# Reading a nanobody interface with ribosomal protein uL29

The target is uL29, a protein of the large ribosomal subunit, from Phycisphaerae. The site considered here is mostly helical and mixes hydrophobic side chains with polar and charged ones.

Target sequence: MLMSDIRRLDDEQLKLEADSLRRKLFEMRSQKATAKIEDTSVTRQTRRDLARVETERTVRRARPLTEAE

The binder is a nanobody (VHH) of 122 residues, with three variable loops, CDR1, CDR2 and CDR3, on a supporting framework.

Starting binder sequence: QVQLQESGGGLVQPGGSLRLSCAASGFTFSSYWMYWVRQAPEKGLEWVSTITLLGARAYYKDSVKGRFTVSRDNAKNTLYLQMNSLKPEDAAQYYCARDDGSYDSGVSFPYRGQGTQVTVSS

In silico complex, binder last:
């Protein structure tokens, strides 16, 4: 997931993507009996993607002055 | 009820391209991760690609990375798979599948269409 893709999303879209990534990570941690070996790689990528999305959300929450007025 | 209808399969030569489509209805398409899976004769279902709610991220089986591109158009309730540089090993029945809240791929994807056949002649 590129930062340019993340920056194109509005705040509500970022929240939707973050919530769905978090839910998927929970599901992957909860289900291991028939897991594909590639799941470890997908899990790692998904966690990295969530971290990037949450970082952007945090940056936006710290950017108040020009628009809050 | 959930309905998924795949199309766009066909016969191509090695190195050729196909674009698969999946029309979705009976559920809120934009609320689910979507999958492409495939099944070759006498083999189990094989995961190919997954795409997030808004298409901001896609994940691929290693053997198709760089050749396949999954995308979605939530306004048209349609999932796509662009397949380039097709190889004989890619020949299979391709299914569009909705996330069922389970990561377990061992049995099946219960919310999937009838599939579309991709054949790569040598």
């Amino acid at each position: 997931m590129l930062m340019s893709d993340i920056r194109r999303l509005d705040d509500e879209q970022l929240k939707l993507e973050a919530d769905s990534l978090r839910r998927k990570l929970f599901e992957m941690r909860s289900q291991k009996a028939t897991a594909k070996i590639e799941d470890t790689s997908v899990t790692r990528q998904t966690r990295r993607d969530l971290a990037r999305v949450e970082t952007e959300r945090t940056v936006r929450r710290a950017r108040p002055l020009t628009e809050a007025e | 009820q959930v309905q998924l209808q795949e199309s766009g399969g066909g016969l191509v030569q090695p190195g050729g391209s196909l674009r698969l489509s999946c029309a979705a209805s009976g559920f809120t398409f934009s609320s689910y991760w979507m999958y492409w899976v495939r099944q070759a004769p006498e083999k189990g279902l094989e995961w190919v690609s997954t795409i997030t709610l808004l298409g901001a991220r896609a994940y691929y089986k290693d053997s198709v990375k760089g050749r396949f591109t999954v995308s979605r158009d939530n306004a048209k309730n349609t999932l796509y798979l662009q397949m380039n540089s097709l190889k004989p090993e890619d020949a299979a029945q391709y299914y569009c599948a909705r996330d069922d809240g389970s990561y377990d791929s061992g049995v099946s994807f219960p919310y999937r269409g009838q599939g579309t056949q991709v054949t790569v002649s040598s």

All structures and binding outcomes here are computed predictions, not measurements. Numbering runs sequentially along each chain and follows no antibody scheme. Every substitution is in the binder, and each variant is built from and compared with the incumbent, the best design so far. The starting design, the first incumbent, cannot be placed reliably on the target.

## 1. Trp33Ser

Does Trp33Ser, at a CDR1 position whose contacts are unknown, undermine the incumbent's predicted binding? Yes, it does, and the substitution is dropped. The variant has no dependable placement either, so contacts cannot explain the result, though serine gives up a large aromatic surface.

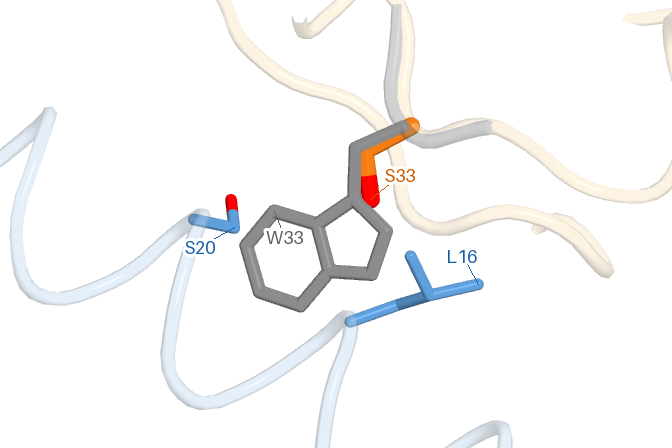
Trp33Ser is shown with the old binder laid onto the new pose, the old side chain gray, the new one orange, and target Leu16 and Ser20 blue. Here and below, any dashes link polar atoms that lie close in one sampled model; the description keeps to bonds found in a majority of the models.

## 2. Trp33His

Histidine offers a smaller, more polar ring in place of the same tryptophan. Does Trp33His improve or worsen predicted binding? It worsens it, so Trp33 stays. The binder's position remains uncertain, but simply having a nitrogen-containing ring seems insufficient.

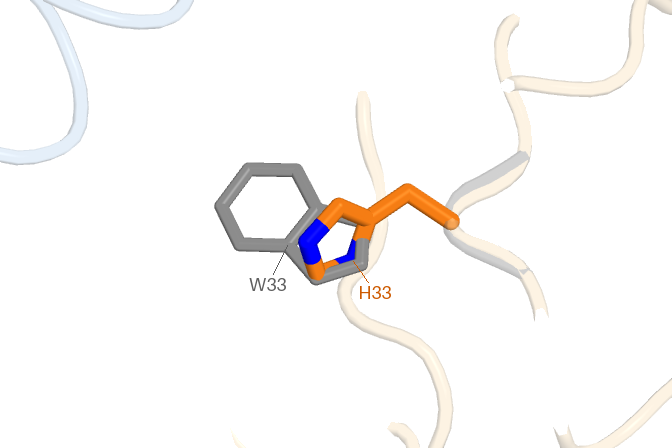
Trp33His is shown with the old binder laid onto the new pose and no target residue close enough to draw.

## 3. Arg57Val

Binder Arg57, in CDR2, has no established target partners. Is the Arg57Val variant expected to bind more tightly or more loosely than the incumbent? More loosely, and it is set aside. No trustworthy contacts emerge, but trading the positive charge for a small hydrophobic group is evidently not enough to help.

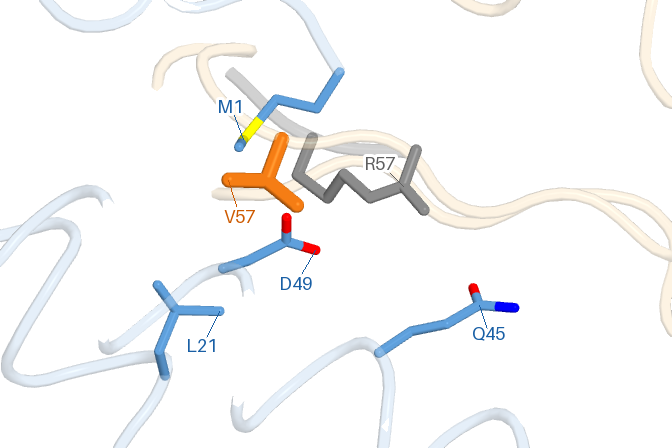
Arg57Val appears with target Met1, Leu21, Gln45 and Asp49.

## 4. Leu54Ile

What binder Leu54 touches from its place in CDR2 is also unclear. Does Leu54Ile gain or lose predicted affinity? It loses affinity, and leucine remains. Isoleucine branches closer to the backbone, which might suit the loop less well, though the modelled complex is too uncertain to confirm this.

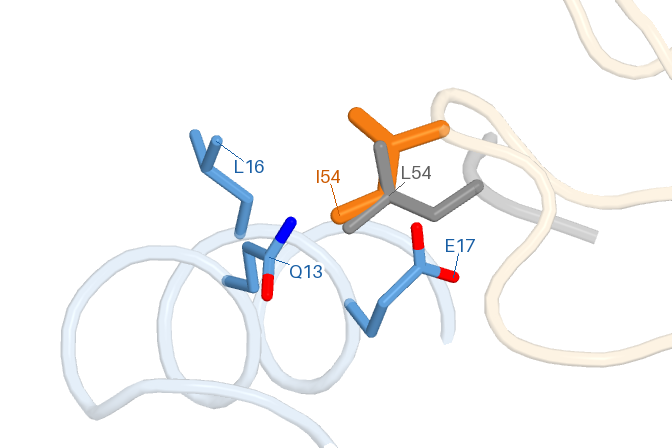
Leu54Ile appears with target Gln13, Leu16 and Glu17.

## 5. Tyr103Val

Binder Tyr103 lies in CDR3, its partners undetermined. Does Tyr103Val weaken the incumbent's modelled hold on the target? Yes, it weakens it, and the incumbent stands. Losing the broad ring is one possible cause, but there is no reliable interface to inspect.

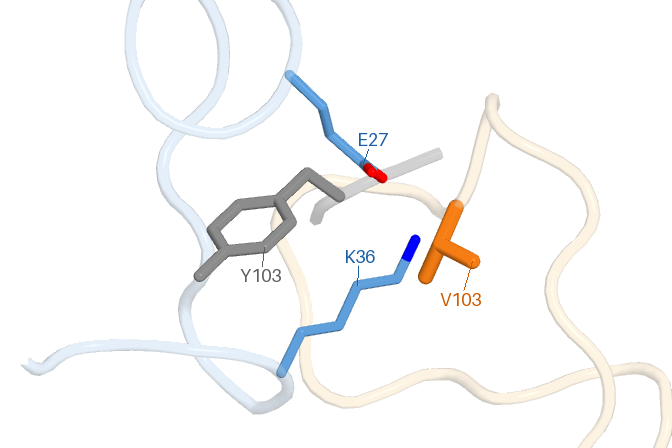
Tyr103Val is shown near target Glu27 and Lys36, with the old binder laid onto the new pose.

## 6. Leu53Met + Arg57Trp

Two CDR2 residues with unknown contacts change together, one to a flexible thioether and the other to a bulky aromatic. Is predicted binding better or worse with Leu53Met + Arg57Trp? It is worse, and neither substitution is kept. The placement is still doubtful, and the loss cannot be assigned to either change alone.

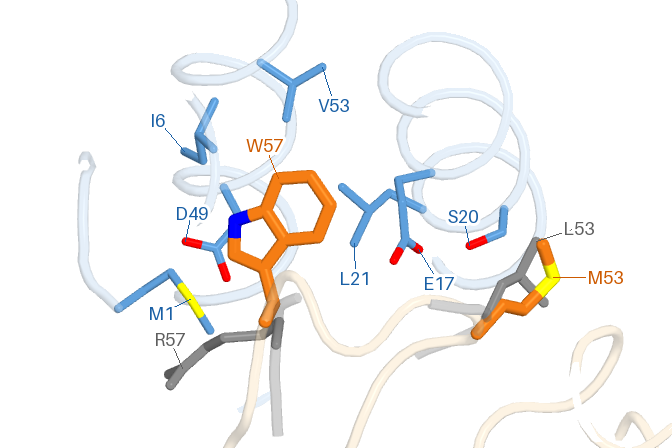
Leu53Met + Arg57Trp appears with target Met1, Ile6, Glu17, Ser20, Leu21, Asp49 and Val53.

## 7. Tyr103Asn

Tyr103Asn replaces the CDR3 tyrosine, still without known partners, with a small polar amide. Does the modelled variant bind more tightly or more loosely? More loosely, so tyrosine stays. Contacts offer no explanation, but since valine and asparagine both fall short, size or aromatic character may matter here.

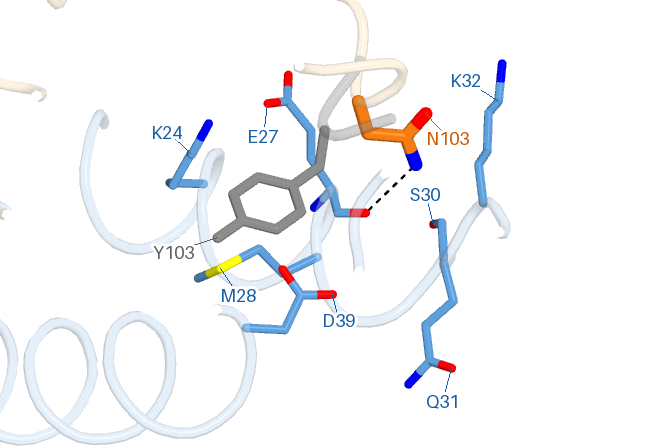
Tyr103Asn appears among target residues including Lys24, Glu27, Met28, Gln31 and Asp39.

## 8. Leu53Ala

Leu53Ala trims a CDR2 side chain of uncertain role to a methyl group. Does predicted affinity rise or fall? It falls, and the variant is discarded. The complex remains poorly defined, so a loss of useful hydrophobic surface is only an inference.

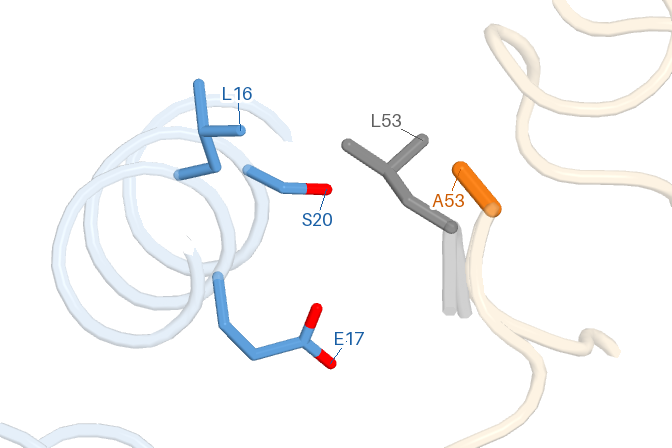
Leu53Ala appears with target Leu16, Glu17 and Ser20.

## 9. Trp33Phe

Trp33Phe keeps a hydrophobic ring in CDR1, where the tryptophan's partners are unresolved. Does it undermine predicted binding? Yes, and Trp33 is retained. This variant cannot be positioned with confidence, but taken with serine and histidine, it suggests that tryptophan's size, its ring NH or both are useful.

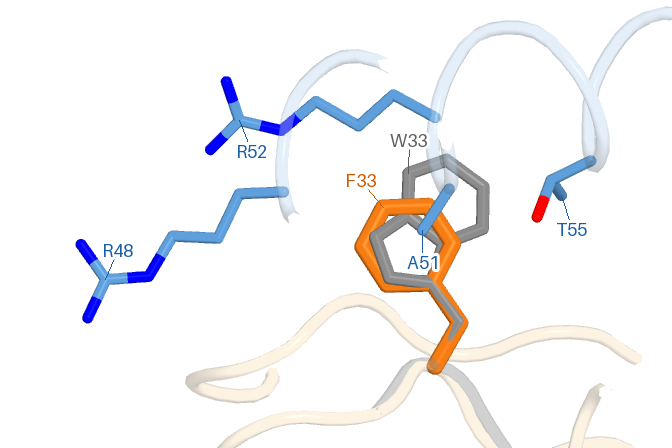
Trp33Phe is shown near target Arg48, Ala51, Arg52 and Thr55, with the old binder laid onto the new pose.

## 10. Ala56Met

Binder Ala56 is a small CDR2 residue with no contacts yet assigned. Does Ala56Met help or hurt computed binding? It hurts, so alanine stays. A longer side chain might crowd the loop, although no dependable structure shows this.

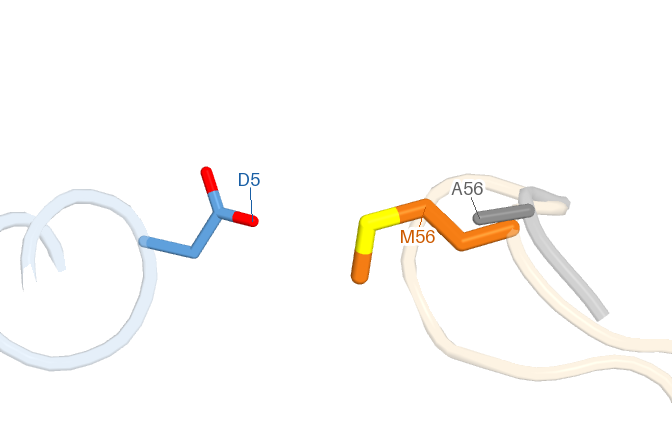
Ala56Met is shown near target Asp5, with the old binder laid onto the new pose.

## 11. Leu53Tyr

Leu53Tyr puts a large ring in place of the CDR2 leucine, whose surroundings are still unsettled. Should we expect tighter or looser binding? The prediction is looser, and the incumbent holds. There are no reliable contacts to read, but with alanine also worse, the position may prefer a medium-sized aliphatic group.

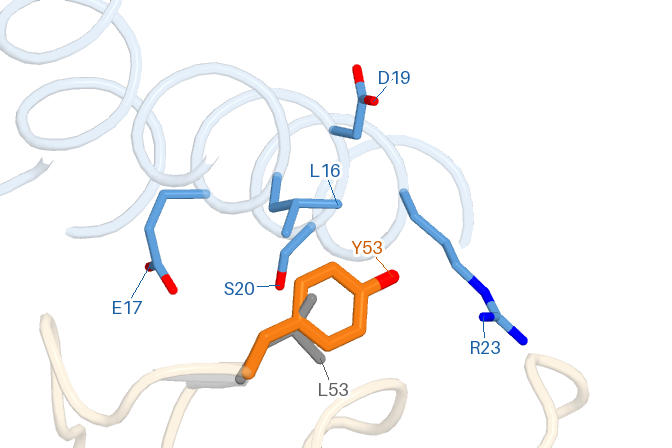
Leu53Tyr appears with target Leu16, Glu17, Asp19, Ser20 and Arg23.

## 12. Ala56His

Ala56His swaps the CDR2 alanine, its partners still unknown, for a polar ring. Does the variant gain or lose modelled affinity? It loses affinity and is not kept. Its placement is unreliable, though methionine and histidine together hint that there is little room here.

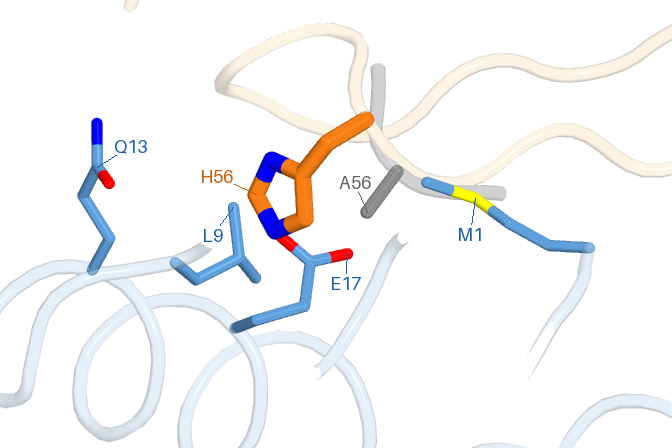
Ala56His appears with target Met1, Leu9, Gln13 and Glu17.

## 13. Leu54Trp

Leu54Trp greatly enlarges a CDR2 residue that has no defined contacts. Does it undermine the incumbent's predicted binding? No, it roughly keeps pace, and the starting design remains the incumbent.

This variant can, however, be placed on the target. Binder Trp54 rests against target Leu9, Gln13 and Glu17, and its backbone forms a hydrogen bond with Glu17. The patch apparently accepts an aromatic ring, but these contacts do not explain why no gain follows.

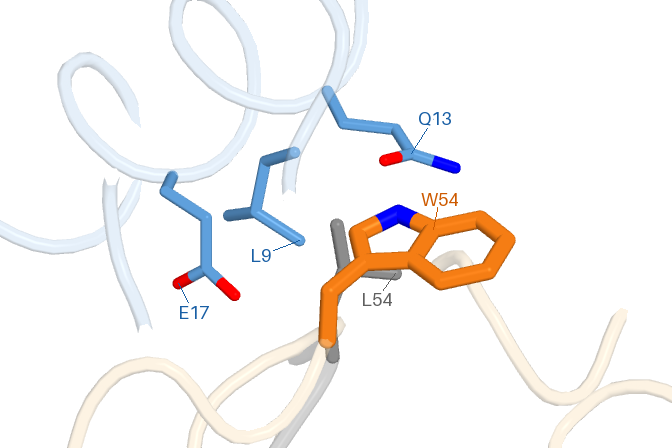
Leu54Trp appears with target Leu9, Gln13 and Glu17.

## 14. Arg57Tyr

Arg57Tyr exchanges the flexible, charged CDR2 arginine, whose contacts are unresolved, for a neutral aromatic. Is the variant predicted to bind more tightly or more loosely than the incumbent? Far more tightly, and it becomes the new incumbent.

Binder Tyr57 nestles against target Ile6, Leu21, Asp49 and Val53. Apart from the aspartate, this is a hydrophobic patch, which a ring probably covers better than arginine does. Valine may have been too short to span it. Tryptophan may have been too large, but it came with Leu53Met and cannot be judged separately.

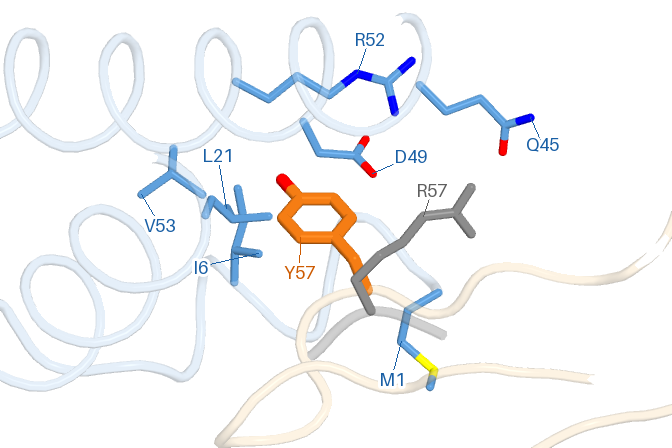
Arg57Tyr appears among target residues including Ile6, Leu21, Asp49 and Val53.

## 15. Leu54Phe

With Tyr57 in place, binder Leu54 lies against target Gln13 and Glu17, with a backbone hydrogen bond to Glu17. Does Leu54Phe gain or lose predicted affinity? It gains affinity, and Phe54 is carried forward with Tyr57.

The ring keeps those contacts and also reaches target Leu9 and Leu16, so broader hydrophobic packing is the likely benefit. Isoleucine offers no such extra reach, while tryptophan touches Leu9 but not Leu16. Both were tried alongside Arg57, however, so the comparison is imperfect.

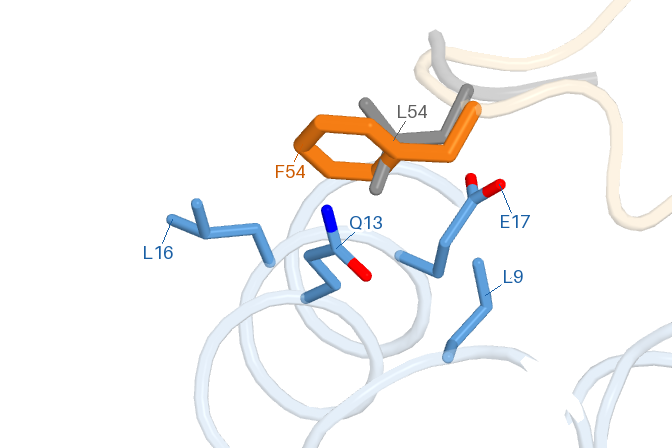
Leu54Phe appears with target Leu9, Gln13, Leu16 and Glu17.

## 16. Tyr57Phe + Asp104Phe

Binder Tyr57 contacts target Ile6, Leu21, Asp49 and Val53, while binder Asp104, in CDR3, only grazes target Gln31. Does Tyr57Phe + Asp104Phe improve or worsen predicted binding? It improves it, and both substitutions join the incumbent.

Phe57 keeps the tyrosine's partners and adds target Met1, while Phe104 settles against target Met28 and Val42. New hydrogen bonds also appear along CDR3. The backbones of binder Gly101 and Ser102 bond to target Gln31 and Lys24, respectively, and binder Tyr103 bonds to the backbone of Gln31.

Both substitutions put less polar side chains against hydrophobic surface, and the extra bonds suggest a better-seated CDR3. Neither is tested alone, so the credit belongs to the pair.

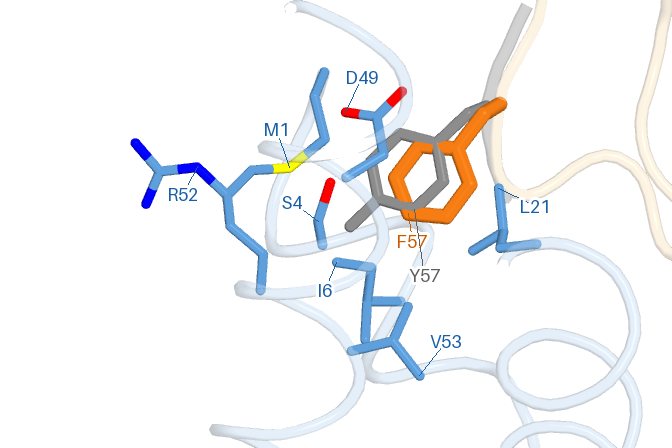
Tyr57Phe appears among target residues including Met1, Ile6, Leu21, Asp49 and Val53.

## 17. Leu53His

Binder Leu53 now sits against target Leu16 and Ser20, with a backbone hydrogen bond to target Glu17. Does Leu53His undermine what the incumbent does well? Yes, predicted binding is far worse, and leucine is kept.

His53 retains the backbone bond but loses the packing. Two hydrogen bonds vanish elsewhere: one between the binder's Ala56 backbone and target Glu17, and one between binder Tyr103 and the target's Gln31 backbone. A polar ring probably fits poorly against Leu16 and unsettles the wider interface. A need for leucine's shape and hydrophobicity would also fit the alanine and tyrosine results.

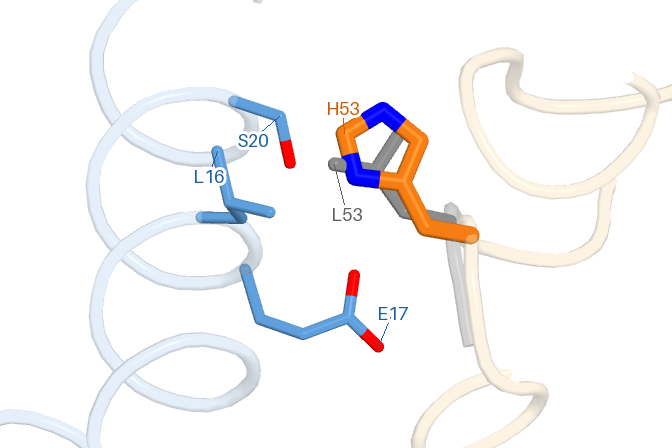
Leu53His appears with target Leu16, Glu17 and Ser20.

## 18. Tyr103Trp

Binder Tyr103 leans on target Met28 and Gln31 and forms a hydrogen bond with the Gln31 backbone. Is Tyr103Trp expected to bind more tightly or more loosely? Neither: it is predicted to bind about as well, and the incumbent stays.

Trp103 contacts target Lys24, Met28 and Val42 but gives up Gln31, and the backbone bond from binder Ser102 to Lys24 is lost. New packing plausibly offsets the lost bonds. Since valine and asparagine were worse in the starting design, a large ring may be what matters most here.

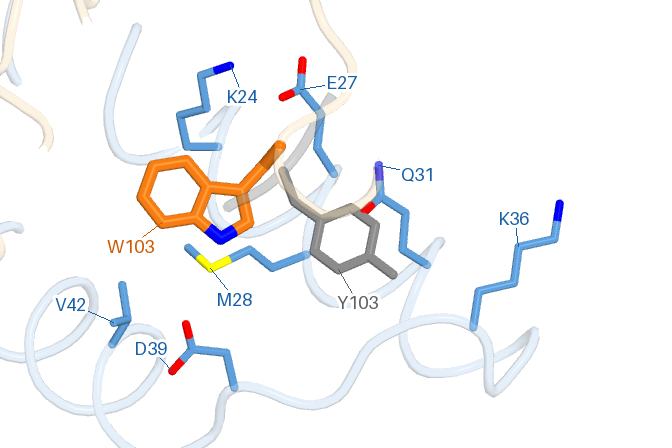
Tyr103Trp appears among target residues including Lys24, Met28, Gln31 and Val42.

## The resulting design

The best design overall is variant 16, which carries Leu54Phe + Arg57Phe + Asp104Phe relative to the start. Its predicted binding is far better than the starting design's, although the interface is modelled with only moderate confidence.

Final binder sequence: QVQLQESGGGLVQPGGSLRLSCAASGFTFSSYWMYWVRQAPEKGLEWVSTITLFGAFAYYKDSVKGRFTVSRDNAKNTLYLQMNSLKPEDAAQYYCARDDGSYFSGVSFPYRGQGTQVTVSS

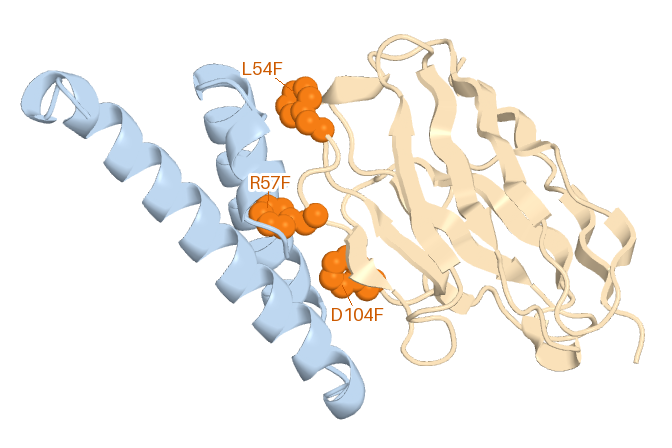
The whole final complex is shown with the target pale blue, the binder pale orange and the side chains that differ from the start as orange spheres.

## What this target wants from a binder

The predictions favor aromatic rings on the target's hydrophobic patches. The clearest case is binder position 57, where tyrosine or phenylalanine covers target Ile6, Leu21 and Val53. Phenylalanine at 54 reaches target Leu9 and Leu16. In CDR3, tyrosine or tryptophan at 103 lies against target Met28, as does phenylalanine at 104, though the support for Phe104 comes only from a paired substitution.

They also favor keeping binder Trp33, Leu53 and Ala56. In the final model, Trp33 contacts target Ser20, Leu21 and Lys24 and forms a hydrogen bond with Ser20, a combination that its smaller replacements probably cannot match. Leu53 fits against target Leu16 and Ser20, and position 56 appears to need a small side chain.

Polar contacts accompany this packing. Target Glu17 forms hydrogen bonds with binder Thr52 and the CDR2 backbone, target Lys24 makes a salt bridge with binder Asp99 and a hydrogen bond with binder Tyr35, and target Asp49 bonds to binder Tyr59. Framework Trp47 adds packing against target Val42. None of these binder side chains is varied, so their importance is inferred from the model alone, as is any cost of Asp99 lying near the like-charged target Glu27.

The predictions argue against arginine or valine at binder position 57, isoleucine at 54, smaller residues at 33 or 103, and added bulk at 56. At 53 they disfavor alanine, tyrosine and especially histidine.